Designing a minibinder for an X8 domain

The surface this binder covers is a mixed one. It has nonpolar strand residues, a loop with an exposed phenylalanine beside small polar side chains, and further loops carrying proline and tyrosine. It belongs to an X8 domain-containing protein from Pentapetalae.

Target sequence: MMTKSIGSMLIFLFLYLNAGGHLKFANGTATWCVAKFSASEIELNANIEYACKMLGDCKIIEAGGSCFYPNTPLNHASVVMNQYYAKNGRNDWDCYFSGSALIVITDPSYGNCKYA

Starting binder, 94 residues: MSKYLNNEDYEYDLDEIREAIQEALEEGELKSMEELIEFLESALGVPEEDVEAVLTHLSIPGGLDIEREEDEDGDVVYNLTFTDEDGDYEYTLR

Every structure and binding outcome here is a computer prediction, with nothing measured. Each design mutates the current lead, initially the starting binder, and is compared with it.

At the start, the binder's third helix lies against target K36, F37, L102, V104 and T106. The following loop reaches target P70, P108 and Y110, while binder R68 meets target S38 and S40.

Problem: Up, down or flat: where do E8→Y and T83→H take predicted binding?

Solution: Up. Neither position, one in a loop and one in strand 4, holds a steady target contact before or after. The binder shifts its pose, but the contacts don't explain the gain or say which mutation matters. This becomes the current lead.

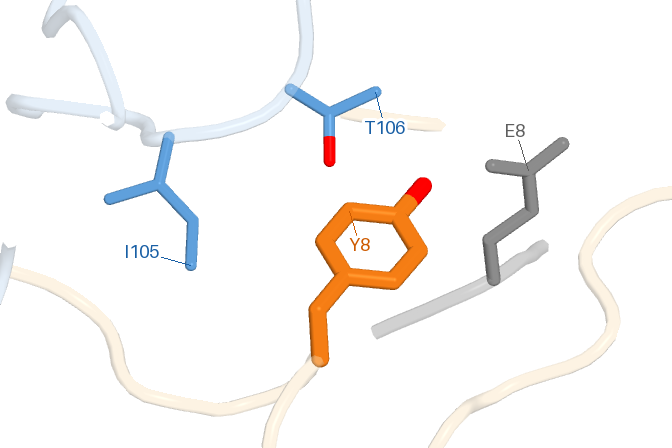
E8→Y near target I105 and T106, with the old binder laid onto the new pose; close-ups show old side chains in gray, new ones in orange and target residues in blue. Here and below, any dashes link polar atoms that lie close in one sampled model; the text goes by what most predictions agree on, which may be fewer bonds.

Problem: Do A53→R and R68→Q improve or worsen modelled binding?

Solution: They worsen it. Position 53, in helix 3, only grazes target L102 either way. On strand 3, R68 hydrogen-bonds to the backbone of target S38 and lies against S38 and S40. Glutamine bonds to the S38 and A39 backbone but gives up that packing, which may be the cost. The lead stands.

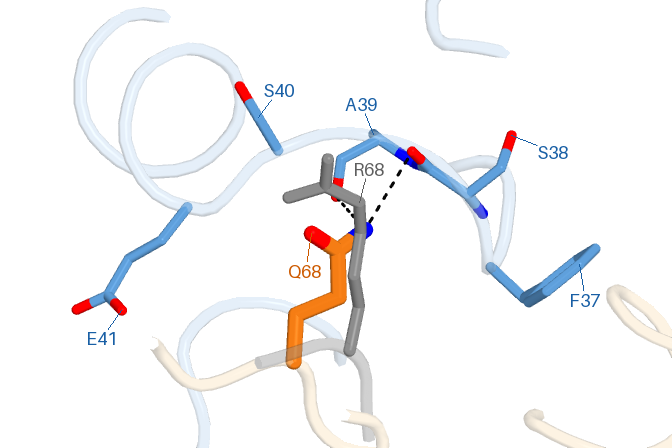
R68→Q beside target F37 through E41.

Problem: Is the variant with M1→K and K3→A a stronger binder in the prediction?

Solution: No, it's weaker. At the binder's tip, M1 brushes target T31 and I103, and K3 has no steady contact. Both replacements brush target D92. As the pose moves, binder E52 trades packing on target F37 for hydrogen bonds to the loop's backbone, and binder R68 stops packing on target S38 and S40. The loss may be indirect, and both mutations are dropped.

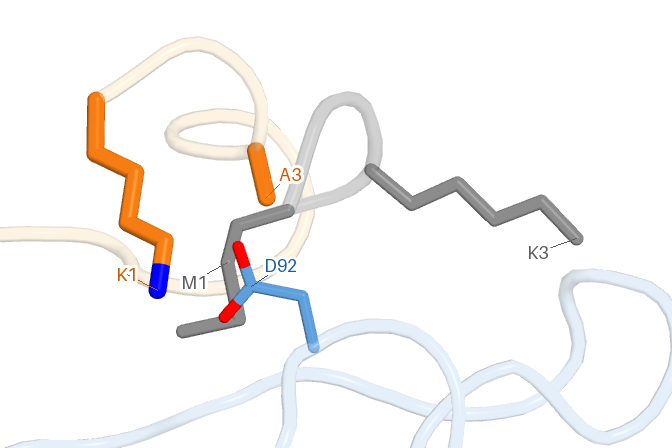
M1→K and K3→A with target D92, the old binder laid onto the new pose.

Problem: Consider Y4→L and P61→Y. Do they raise, lower or preserve predicted binding?

Solution: They lower it sharply. In the lead, Y4 on strand 1 skims target I105 and T106, and loop residue P61 rests on target P70 and Y110. The variant cannot be placed reliably, so its contacts are unknown. A bulky tyrosine may not fit where the compact proline sits, though Y4→L could share the blame. Neither is kept.

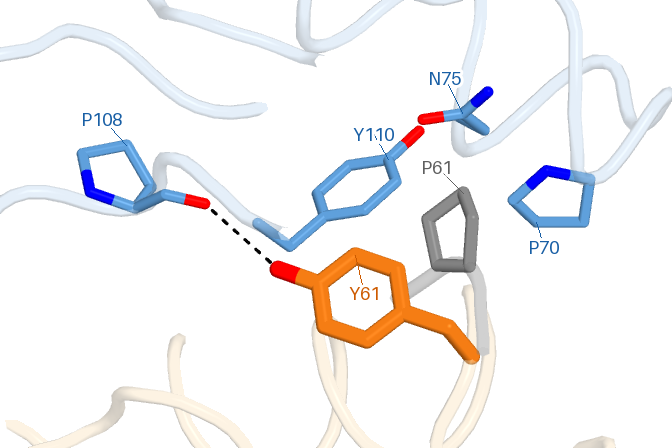
P61→Y with target P70, N75, P108 and Y110.

Problem: Does Y8→G send predicted binding up, down or nowhere?

Solution: Down. Neither residue holds a steady target contact from this loop, yet the pose changes. Glycine allows far more backbone freedom, so it may loosen the loop, but the contacts offer no explanation. Y8 stays.

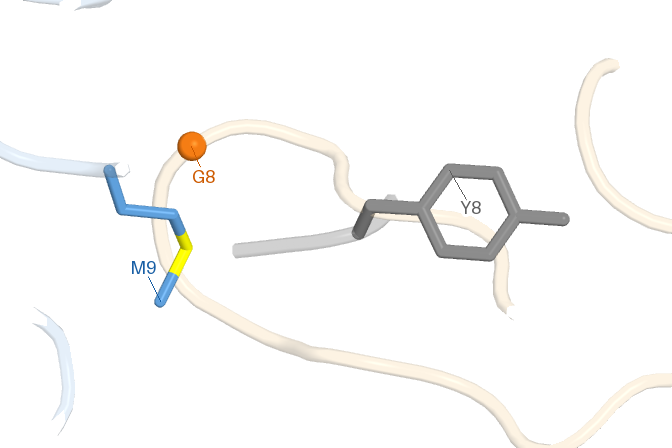
Y8→G with target M9, the old binder laid onto the new pose.

Problem: Does P61→E improve or worsen computed binding?

Solution: It worsens it. Glutamate still lies against target Y110 but loses P70. The binder resettles, with its T56 leaving target K36 and L102 for V34. A charged, flexible side chain is probably a poor substitute for proline's nonpolar ring on this patch. P61 stays.

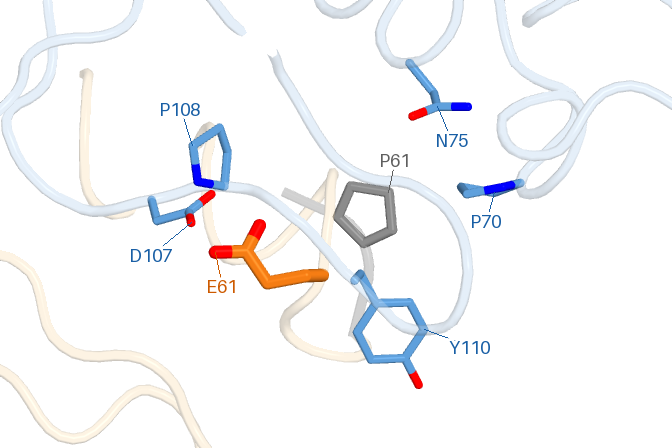
P61→E among target P70, N75, D107, P108 and Y110.

Problem: Are H57→M and E69→K predicted to make a stronger binder?

Solution: Yes, stronger. In the current lead, H57 on helix 3 packs against target V104 alone, whereas methionine covers both V104 and T106 in a shifted pose. Its flexible, nonpolar chain plausibly suits their methyl groups. Position 69, on strand 3, has no steady contact either way, although its charge reversal could contribute. Both mutations enter the lead.

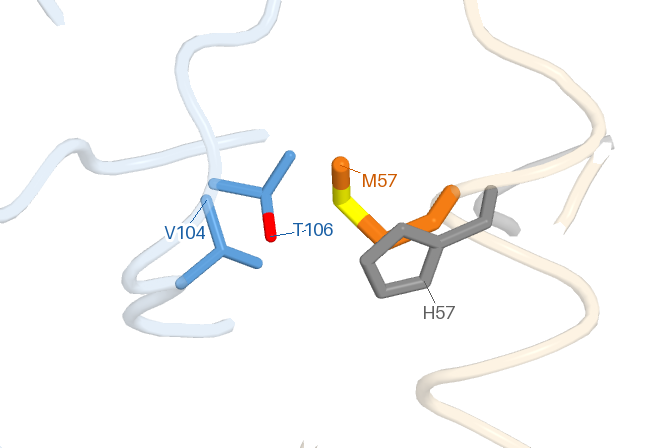
H57→M with target V104 and T106.

Problem: Take S2→Y, L5→V and R68→A together. Is modelled binding raised, lowered or preserved?

Solution: Lowered, and by a lot. Near the binder's tip, S2 only grazes target I103, while tyrosine packs against target D92, W93 and Y96. But L5 on strand 1 covers target L102, I103 and V104, and the shorter valine reaches only L102. Alanine loses all of R68's hold on target S38 and S40. These losses seem to outweigh the new aromatic contacts, and the lead is unchanged.

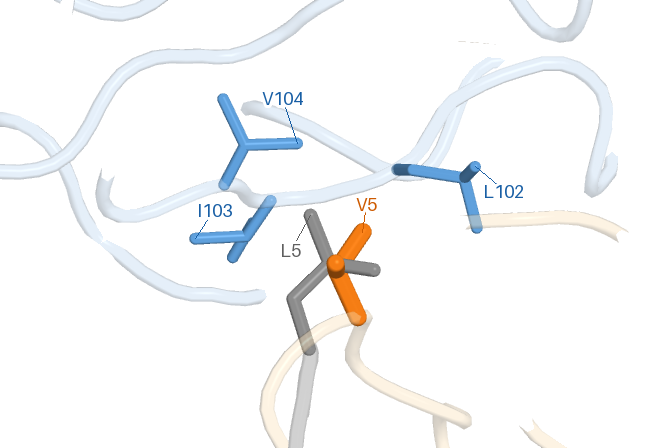
L5→V with target L102, I103 and V104.

Problem: Up, down or flat: what is the prediction for N6→R?

Solution: Up. N6, on strand 1, has no steady contact. With arginine the pose shifts, and the residue lies against target I105 and hydrogen-bonds through the backbone to target T106. Any amino acid here has much the same backbone, so the side chain may help by settling the strand into position. R6 joins the lead.

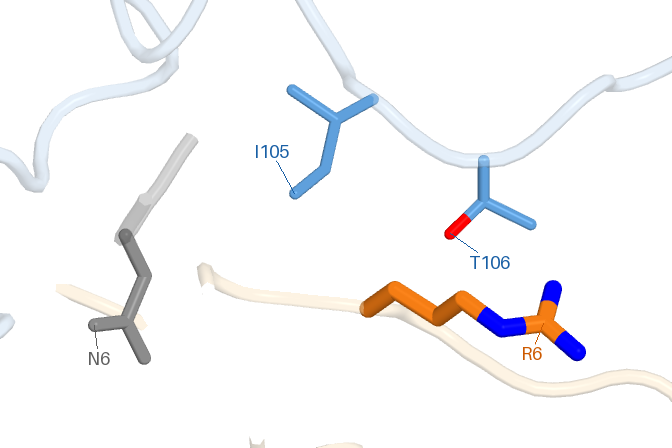
N6→R with target I105 and T106, the old binder laid onto the new pose.

Problem: Is the pair E16→D and R68→K expected to improve or worsen binding?

Solution: It worsens it greatly. Position 16, in helix 1, makes no steady contact in either form. Lysine keeps R68's charge but none of its contacts with target S38 and S40, and binder T56 loses its packing on target K36 and L102. Charge alone seems insufficient, and arginine's broad, hydrogen-bonding tip may be what fits this loop. Both mutations are discarded.

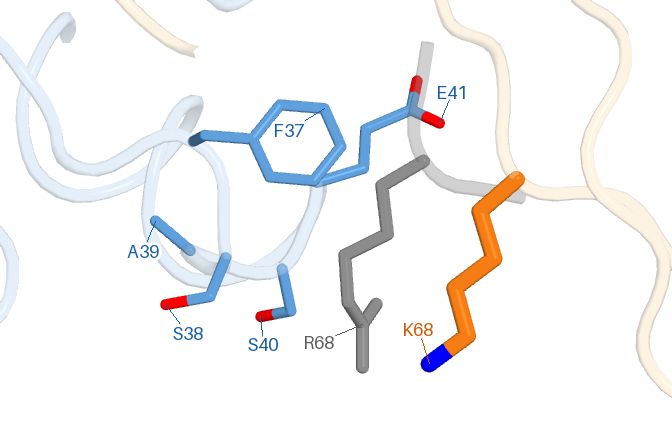
R68→K beside target F37 through E41.

Problem: Do Y8→H and E52→D give a stronger binder in the model?

Solution: No, a much weaker one. Y8 by now brushes target I105, and histidine does not. On helix 3, E52 packs against target K36 and F37 and hydrogen-bonds to S38. The shorter aspartate keeps an S38 bond and adds bonds to the loop's backbone, but loses the packing. Binder R68 also loses its backbone bond and packing with target S38. Glutamate's extra length may set the spacing here, so far as a double mutation can tell us. The lead holds.

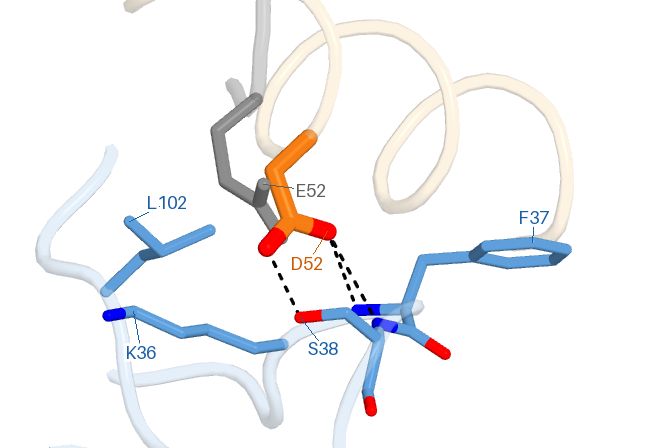
E52→D with target K36, F37, S38 and L102.

Problem: Consider E11→V, P47→T and E52→R. Do they raise, lower or preserve computed binding?

Solution: They lower it steeply. E11 in strand 2 and P47 in a loop have no steady contacts in the lead, and the variant yields no trustworthy pose. E52→R is the natural suspect, since it puts a large positive side chain next to target K36, but the other two could disturb the fold. None is kept.

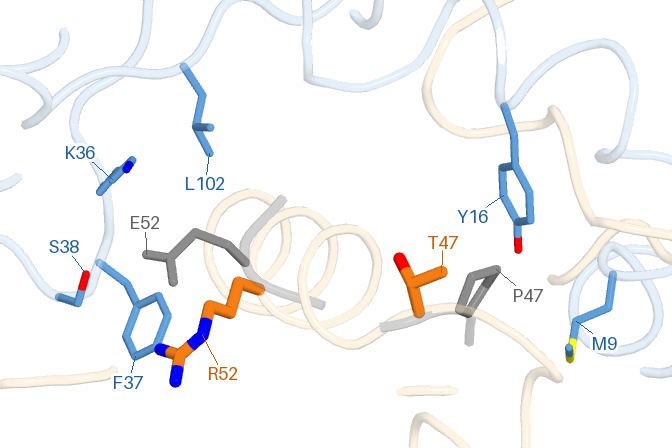
E52→R and P47→T laid onto the earlier design's pose, with target M9, Y16, K36, F37, S38 and L102.

Problem: With K3→R, A53→T and D73→N, is predicted binding up, down or flat?

Solution: Up. Loop positions 3 and 73 have no steady contacts before or after. On helix 3, A53 grazes target L102, and threonine grazes V104 too. The pose shifts, and binder R6 stops packing on target I105, so that contact appears dispensable. These small changes don't clearly explain the gain. All three mutations go into the lead.

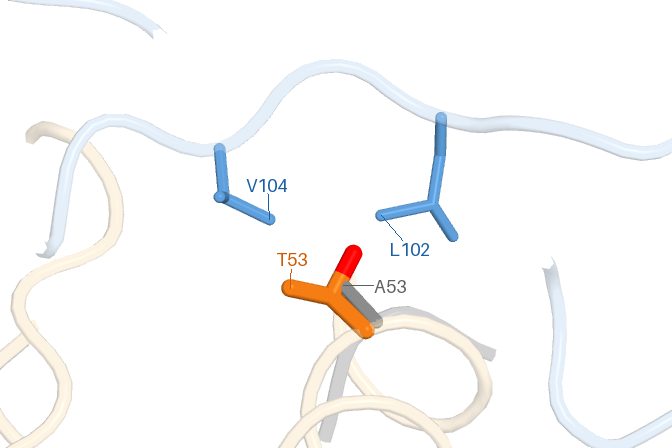
A53→T with target L102 and V104.

Problem: Do P61→M and Y78→F improve or worsen modelled binding?

Solution: Neither; it looks about neutral. Methionine trades P61's contacts with target P70 and Y110 for T106 and P108. On strand 4, phenylalanine keeps Y78's packing on target F37 but loses S38. Elsewhere, binder K69 gains a salt bridge with target E41, while binder M57 loses target T106. Gains and losses may cancel, and the lead remains.

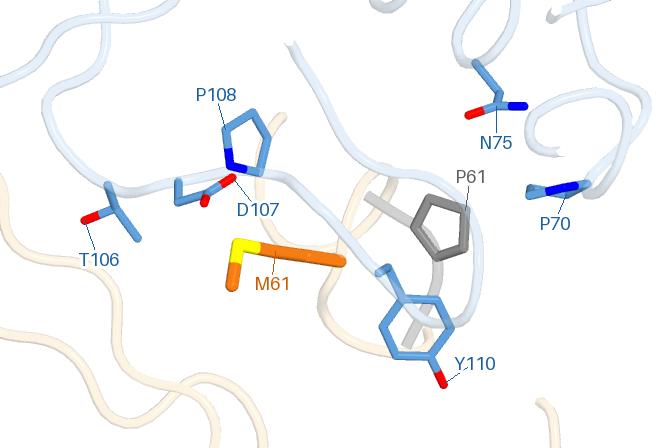
P61→M among target P70, N75, T106, D107, P108 and Y110.

Problem: Is the Y4→T variant predicted to be a stronger binder?

Solution: No, it binds about as well in the model. Both residues only skim target T106 from strand 1, so the ring seems to add little. That makes P61→Y the likelier cause of the earlier loss with Y4→L, though leucine is never tested alone. The lead keeps Y4.

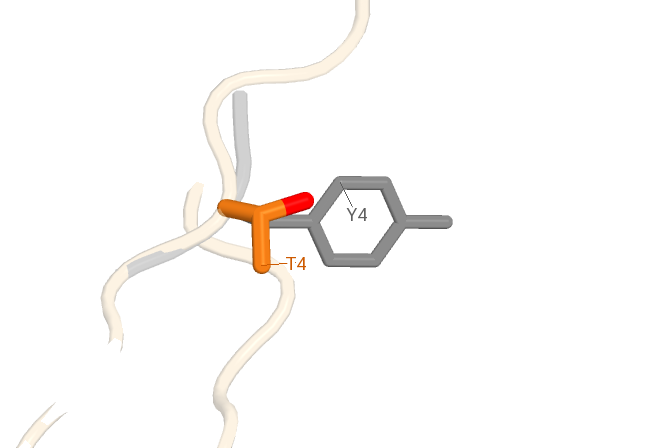
Y4→T, with no target residue close enough to draw.

Problem: Consider L55→A and E67→D. Is predicted binding raised, lowered or preserved?

Solution: Lowered heavily. L55 on helix 3 packs against target F37, and alanine still touches it but offers much less nonpolar surface. On strand 3, E67 has no steady contact, while aspartate grazes target T72 and P73. Binder R3 gains contacts with target D107 through S109, and binder Y78 loses target S38. Thinner packing around the phenylalanine is a plausible cause, though untested alone. Neither mutation is kept.

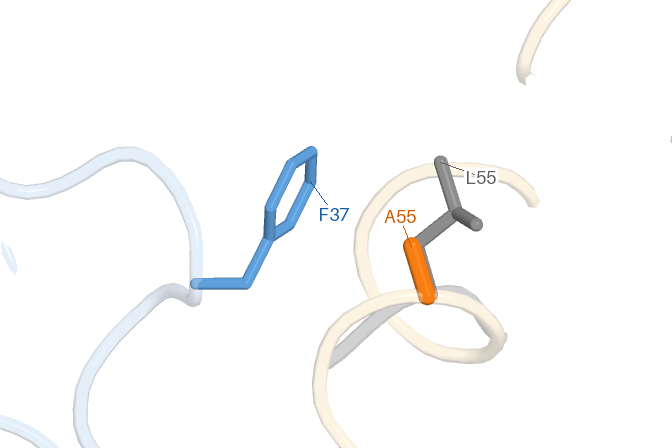
L55→A with target F37.

The best design overall carries K3→R, N6→R, E8→Y, A53→T, H57→M, E69→K, D73→N and T83→H. It is predicted to bind far better than the starting binder, with a confidently modelled interface.

Final binder: MSRYLRNYDYEYDLDEIREAIQEALEEGELKSMEELIEFLESALGVPEEDVETVLTMLSIPGGLDIERKEDENGDVVYNLTFHDEDGDYEYTLR

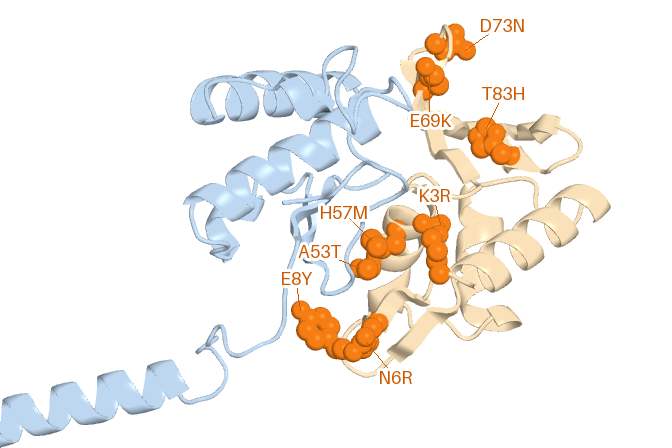
The final complex, with the target pale blue, the binder pale orange and side chains that differ from the start as orange spheres.

The predictions favor a binder that surrounds target F37 with sizeable nonpolar or aromatic side chains, here M33, L55 and Y78. Around that ring, the target's K36 to S40 loop suits residues that both pack and hydrogen-bond: glutamate at binder position 52, threonine at 56 and arginine at 68. Every design replacing E52 or R68 fares worse, although each carries other mutations too.

Across target V104, T106 and P108, the predictions favor nonpolar cover from binder M57 and I60, with R6 making a backbone hydrogen bond to T106. Binder position 61 suits proline against target P70 and Y110, and methionine appears tolerable alongside Y78→F. They disfavor glutamate at 61 and glycine at 8. With less certainty, they also warn against tyrosine at 61, shortening L5 or L55, and giving up packing on the target's F37 loop in exchange for extra hydrogen bonds.